# Side-chain replacements in a minibinder against a Clostridium head decoration protein

The site on this Clostridium head decoration protein poses a mixed chemical problem. Nonpolar side chains lie beside glutamates, an arginine and exposed backbone, so a binder must cover greasy surface without stranding polar groups that would otherwise pair with water.

Target sequence: MDLFKKEGEFIPDSLFAGNDIPVLVEGITIASGQKLKRGTVIGIVTESKLAKKVDSSVSDGSENPECILTDDVDATNANVKSTGYISGYFNRSSLIVGDSDNIETYKNKLRILGIFVK

Starting 66-residue minibinder: MKTLEELVEEYYEHQNFFYFIEGAREYLEEGGEIDLEEVKELLEKYYPEEAERLFRRFRRFLEELQ

Structures and outcomes alike are computed, not measured, with each replacement's effect inferred from a predicted interface.

In the starting model, binder Y11, Q15, F17, Y47 and L54 gather around the target's helical R111–L113 segment. The binder's fourth helix presents R53, R56, R57 and R60 to target E26 and E66, while binder F18 and F61 meet the surface around target I21. Each trial is compared with the working design, the best so far, and only improvements are carried forward.

## 1. F17→I and R60→N

With F17→I and R60→N in place, the target is predicted to be engaged less well than by the working design. Binder F17, in helix 2, makes a backbone-to-backbone hydrogen bond with target R111 and rests against L113 and G114. Binder R60, in helix 4, lies along target L24, hydrogen-bonds to the V25 backbone and forms a salt bridge with E26. The smaller replacements may fall short of these partners, but the variant has no reliable placement to confirm this.

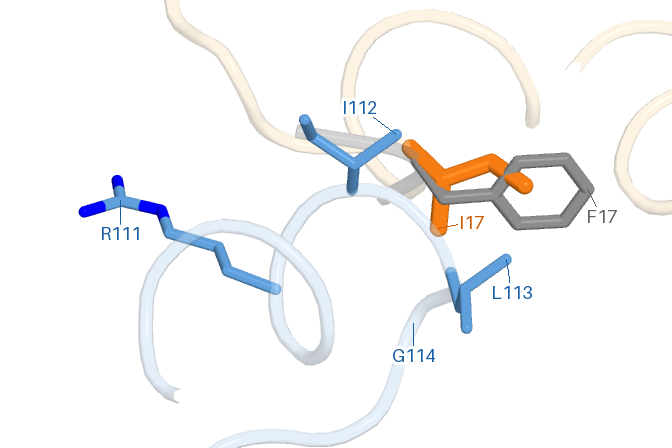
Binder F17→I, with the old side chain in gray, the new one in orange and target R111, I112, L113 and G114 in blue. Here and below, any dashes link polar atoms that lie close in one sampled model; some don't hold up in repeat predictions, and the text doesn't count them.

## 2. N16→Q and R57→Y

Under N16→Q and R57→Y, the interface is expected to become far weaker. Binder N16, in a loop, touches target R111 and F116. Binder R57, in helix 4, forms a salt bridge with target E66 and hydrogen-bonds to the backbone of E66, I86 and L113. Tyrosine lacks arginine's charge and fan of donors, a plausible cause, although the variant's pose is uncertain and the longer glutamine may contribute.

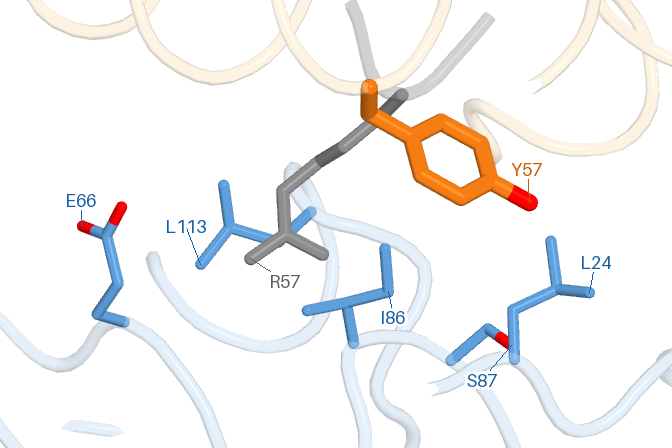
Binder R57→Y with target L24, E66, I86, S87 and L113.

## 3. Q15→V and R57→A

If Q15→V and R57→A are engineered into this binder, it is predicted to be a far looser partner. Binder loop residue Q15 contacts target I112 and hydrogen-bonds through its backbone to R111. The new contacts cannot be assigned, but alanine has no means of reproducing the polar network of binder R57, and β-branched valine may also disturb the loop.

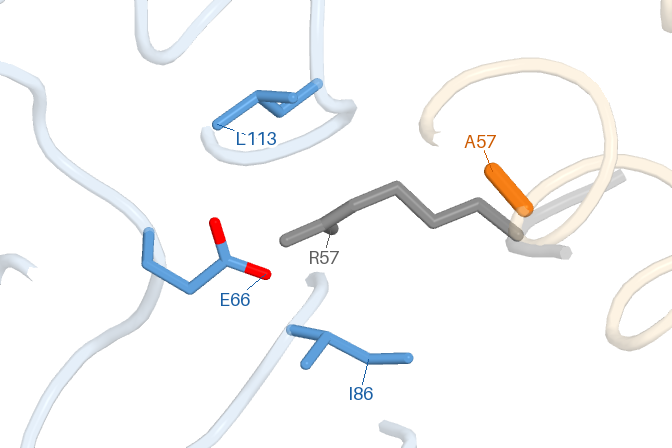
Binder R57→A, laid onto the earlier design's pose, with target E66, I86 and L113.

## 4. R60→E

Once R60→E is introduced, the modelled interaction with the target weakens. This lone replacement puts a negative charge where arginine pairs with target E26, and removes the donor available to the target V25 backbone. Repulsion and a lost hydrogen bond are reasonable inferences, though the variant settles into no dependable pose.

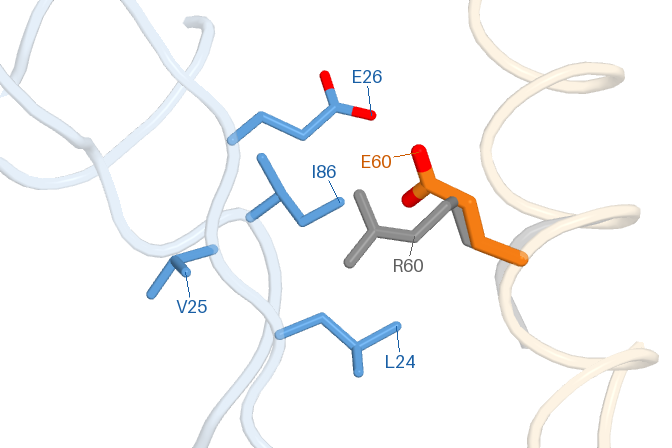
Binder R60→E, laid onto the earlier design's pose, with target L24, V25, E26 and I86.

## 5. Y11→W and F17→Y

Predicted affinity with Y11→W and F17→Y declines from that of the working design. Binder Y11, in helix 1, leans on target I112 and hydrogen-bonds to its backbone, while binder F17 covers neighbouring target L113 and G114. Both replacements stay aromatic but add bulk, which may crowd this segment. The binding geometry is unresolved, and neither replacement can be singled out.

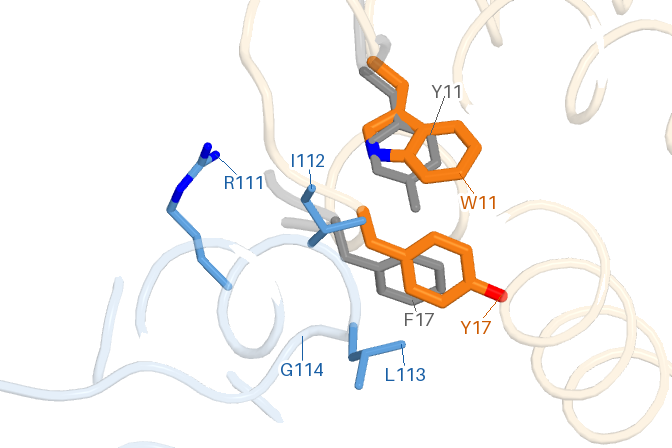
Binder F17→Y and Y11→W with target R111, I112, L113 and G114.

## 6. F17→E and R53→K

With F17→E and R53→K in place, predicted engagement of the target is far poorer. Binder R53, in helix 4, touches target L113 and forms a salt bridge with E66, and lysine preserves its charge. Glutamate at binder position 17 puts a carboxylate where a ring meets target L113 and G114. Burying that charge seems the likelier cost, but there is no trustworthy pose to check it against.

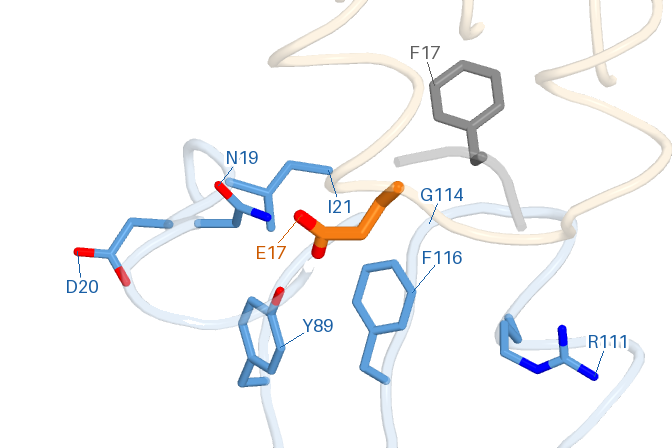
Binder F17→E, laid onto the earlier design's pose, with target residues including D20, I21, R111, G114 and F116.

## 7. H14→E and Y47→W

Under H14→E and Y47→W, the computed interface becomes weaker. Binder H14, in helix 1, only grazes target R111, and binder Y47 reaches from a loop to target I112. Glutamate could in principle attract the arginine, and tryptophan could cover more of the isoleucine. The variant cannot be placed reliably, and the original contacts do not explain the decline.

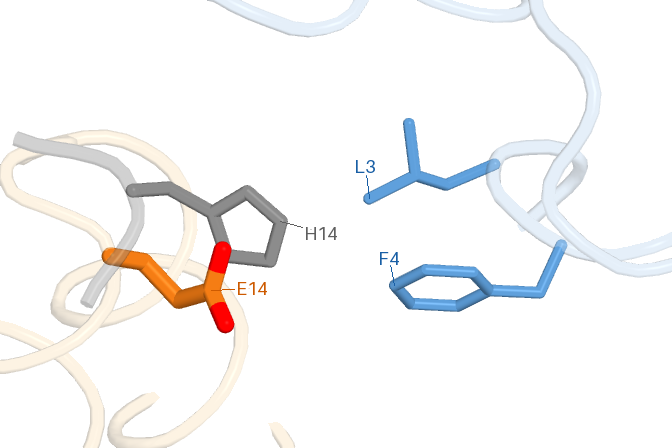
Binder H14→E with target L3 and F4.

## 8. F18→L

If F18→L is built into this binder, its predicted binding is essentially unchanged. From helix 2, leucine reaches target I21 and F116 just as phenylalanine does, suggesting that this patch accepts nonpolar contact without needing a ring. The replacement is not kept, and the starting sequence remains the working design.

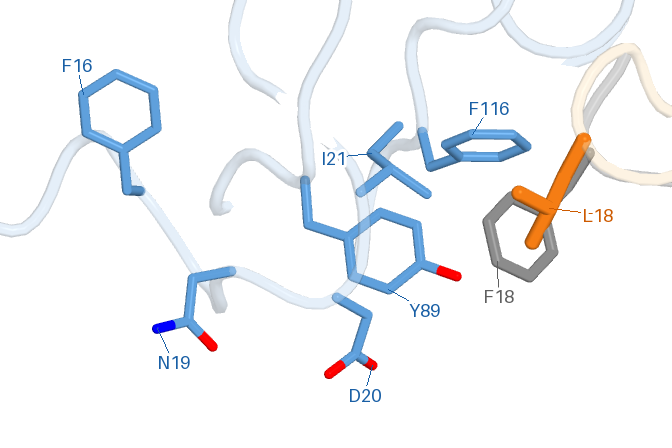
Binder F18→L with target residues including D20, I21, Y89 and F116.

## 9. R60→I and F61→W

Once R60→I and F61→W are introduced, the interaction is predicted to weaken. Isoleucine might still touch target L24, but its side chain cannot bond to target V25 or E26. Binder F61, in helix 4, sits against target I21, P22, L24 and S87, where tryptophan may be too large. With the new pose uncertain, either explanation or both may apply.

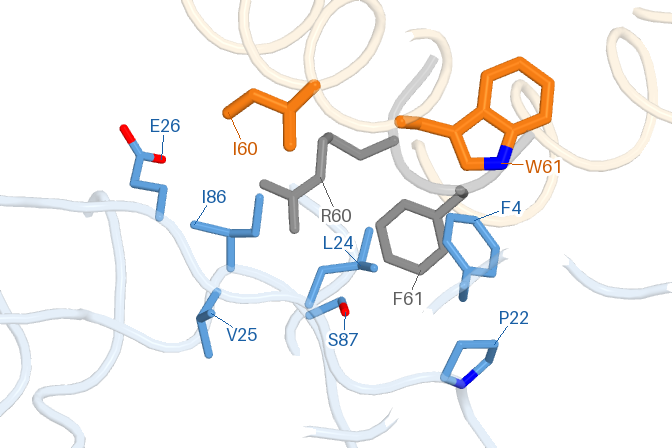
Binder R60→I and F61→W with target residues including P22, L24, V25, E26 and S87.

## 10. N16→V and R60→K

Expected affinity with N16→V and R60→K falls below that of the working design. Valine removes the loop amide beside target R111 and F116. Lysine keeps a positive charge for target E26 but may not match arginine's reach to the V25 backbone. No well-defined complex emerges, so the loss could stem from either position.

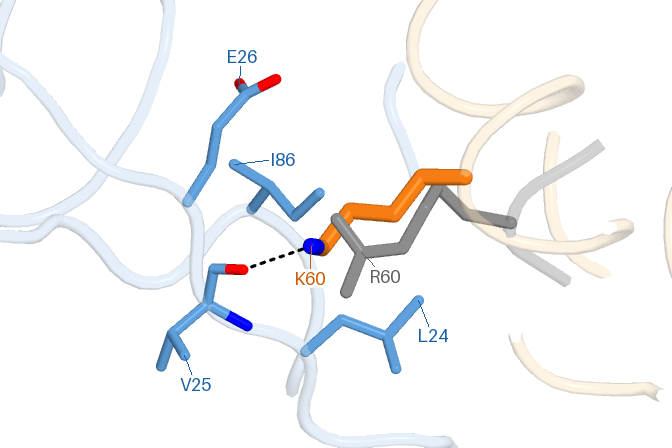
Binder R60→K with target L24, V25, E26 and I86.

## 11. F18→M and F61→H

With F18→M and F61→H in place, the target is predicted to be engaged better than by the working design. Flexible, nonpolar methionine retains the contacts with target I21 and F116. Histidine, smaller and more polar than phenylalanine, keeps target L24 but gives up I21, P22 and S87. These contacts do not account for the gain, and neither replacement is tested alone. Both enter the working design.

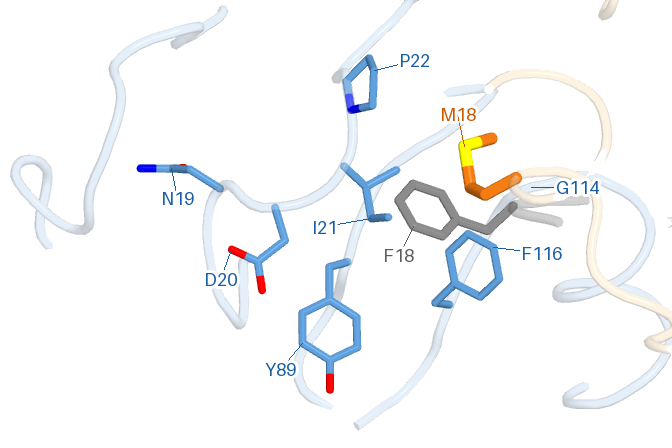
Binder F18→M with target residues including I21, P22, Y89 and F116.

## 12. L54→I

Under L54→I, the interface is predicted to become far stronger. In helix 4, leucine touches target I112 and L113, whereas isoleucine touches only I112. Elsewhere, binder F17 gains contact with target I112, binder R53 with target E66, and binder H61 with target I21. Binder N16 leaves target F116, and binder R57 loses its hydrogen bonds to the target I86 and L113 backbone.

The side chain keeps its size and nonpolar character, but its branch moves closer to the backbone. That change of shape may let the binder seat more favorably across the site. I54 joins M18 and H61 in the working design.

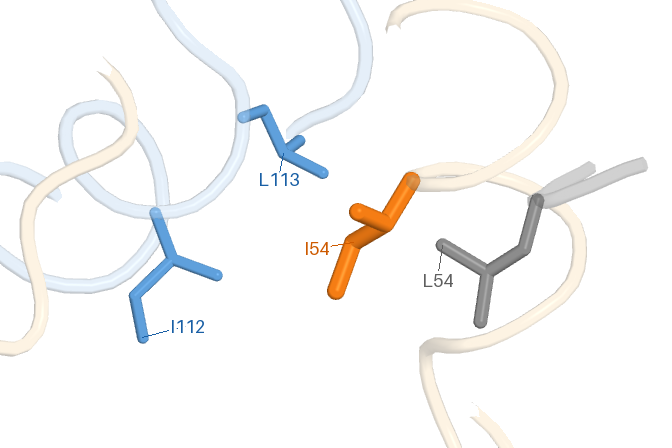
Binder L54→I with target I112 and L113.

## 13. L7→I and Y11→F

If L7→I and Y11→F are engineered into helix 1, the binder is expected to be about as tight a partner as before. Neither residue at position 7 makes lasting contact with the target. Phenylalanine at position 11 stays against target I112 but loses the hydrogen bond to its backbone, suggesting that the hydroxyl adds little. Neither replacement is kept.

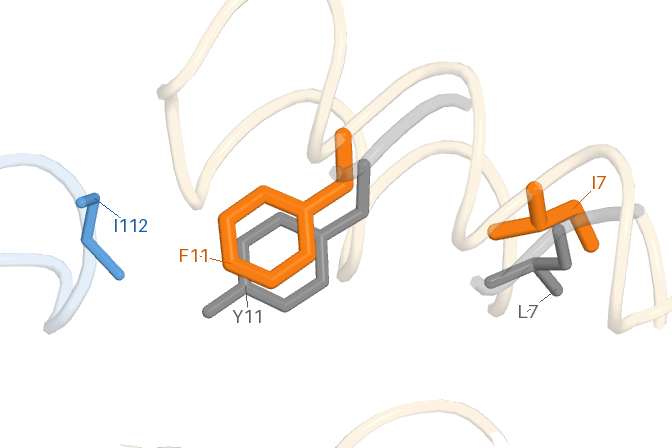
Binder Y11→F and L7→I with target I112.

## 14. Y11→F and Y47→F

Once Y11→F and Y47→F are introduced, the modelled interaction persists at about the same strength. Both rings still meet target I112, the hydrogen bond from binder position 11 again disappears, and binder R53 picks up contacts with target N64 and L113. Both hydroxyls appear dispensable, but without a gain the working design retains its tyrosines.

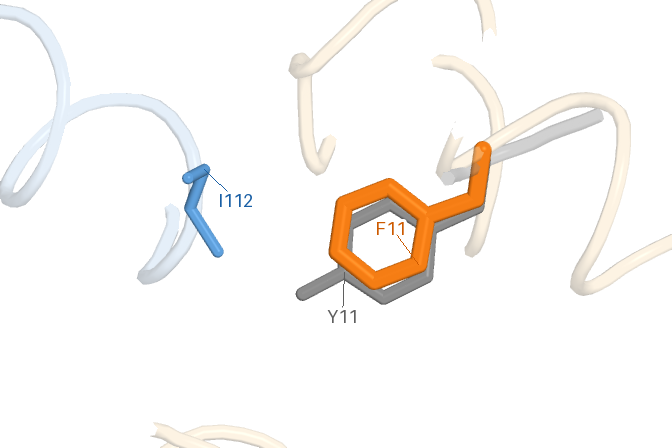
Binder Y11→F with target I112.

## 15. N16→D and R53→Y

Computed affinity with N16→D and R53→Y drops far below that of the working design. Aspartate still touches target R111, and tyrosine still touches target E66 but cannot form the salt bridge. Binder R56 and R57 also lose their salt bridges to target E66, and binder Y11 loses its packing against target I112. Binder R57 regains hydrogen bonds to the target I86 and L113 backbone, without rescuing the result. Lost charge pairing around target E66 is a likely cause, though the aspartate may share responsibility. Both replacements are dropped.

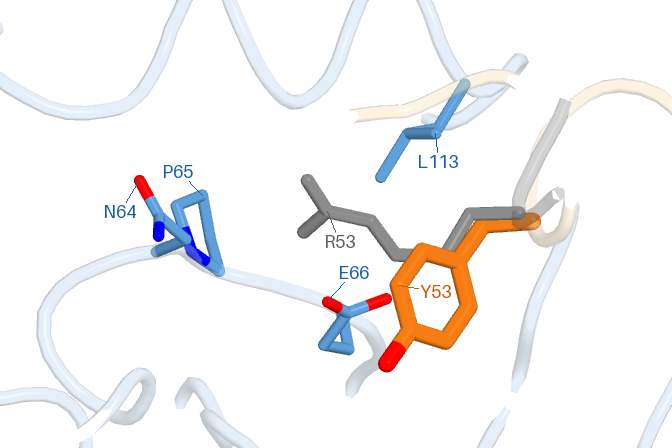
Binder R53→Y with target N64, P65, E66 and L113.

## 16. Q15→F and N16→V

With Q15→F and N16→V in place, the target is predicted to be engaged far less well. In the working design, binder Q15 contacts target I112 and binder N16 contacts target R111. Making both hydrophobic may reshape the loop leading into binder F17 and its backbone hydrogen bond, though the variant's placement is too uncertain to show this. Neither replacement is kept.

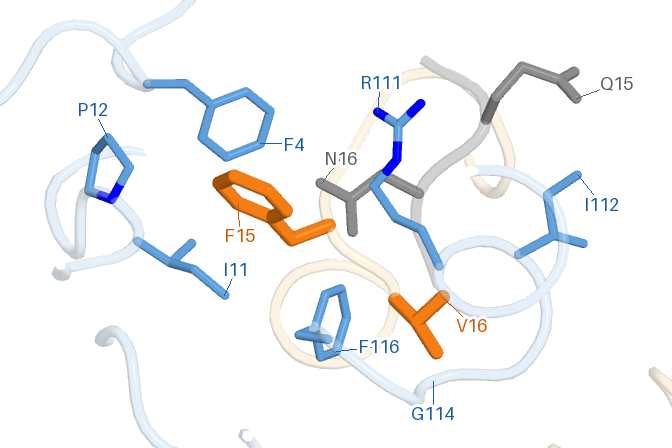
Binder Q15→F and N16→V, laid onto the earlier design's pose, with target residues including R111, I112, G114 and F116.

## The final design and what the predictions favor

The best design overall comes from trial 12. It carries F18→M, L54→I and F61→H, and is predicted to bind far better than the starting design, with a confidently modelled interface.

Final sequence: MKTLEELVEEYYEHQNFMYFIEGAREYLEEGGEIDLEEVKELLEKYYPEEAERIFRRFRRHLEELQ

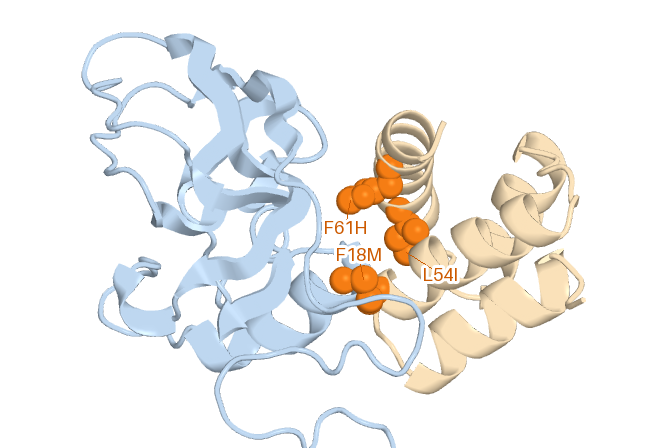
The whole final complex, with the target in pale blue, the binder in pale orange and the changed side chains M18, I54 and H61 as orange spheres.

Around target I112 and L113, the predictions favor closely fitted nonpolar side chains. Isoleucine at binder position 54 gives the only gain traceable to a single replacement. Phenylalanine suits position 17, whose backbone bonds to target R111, and either tyrosine or phenylalanine serves at positions 11 and 47. At target I21 and F116, binder position 18 accepts a non-aromatic hydrophobic residue, and methionine there is favored in combination with histidine at 61.

Along the target's acidic surface, the predictions favor keeping the helix 4 arginines. Binder R53, R56 and R57 pair with target E66, binder R56 also pairs with target E26, and binder R57 and R60 hydrogen-bond to the target backbone.

The predictions weigh against replacing binder R53, R57 or R60, exchanging F17, altering the polar Q15–N16 loop, or introducing tryptophan at positions 11, 47 or 61. Every variant with such a change fares worse, although only R60→E is tested alone, so the other cautions rest on paired replacements.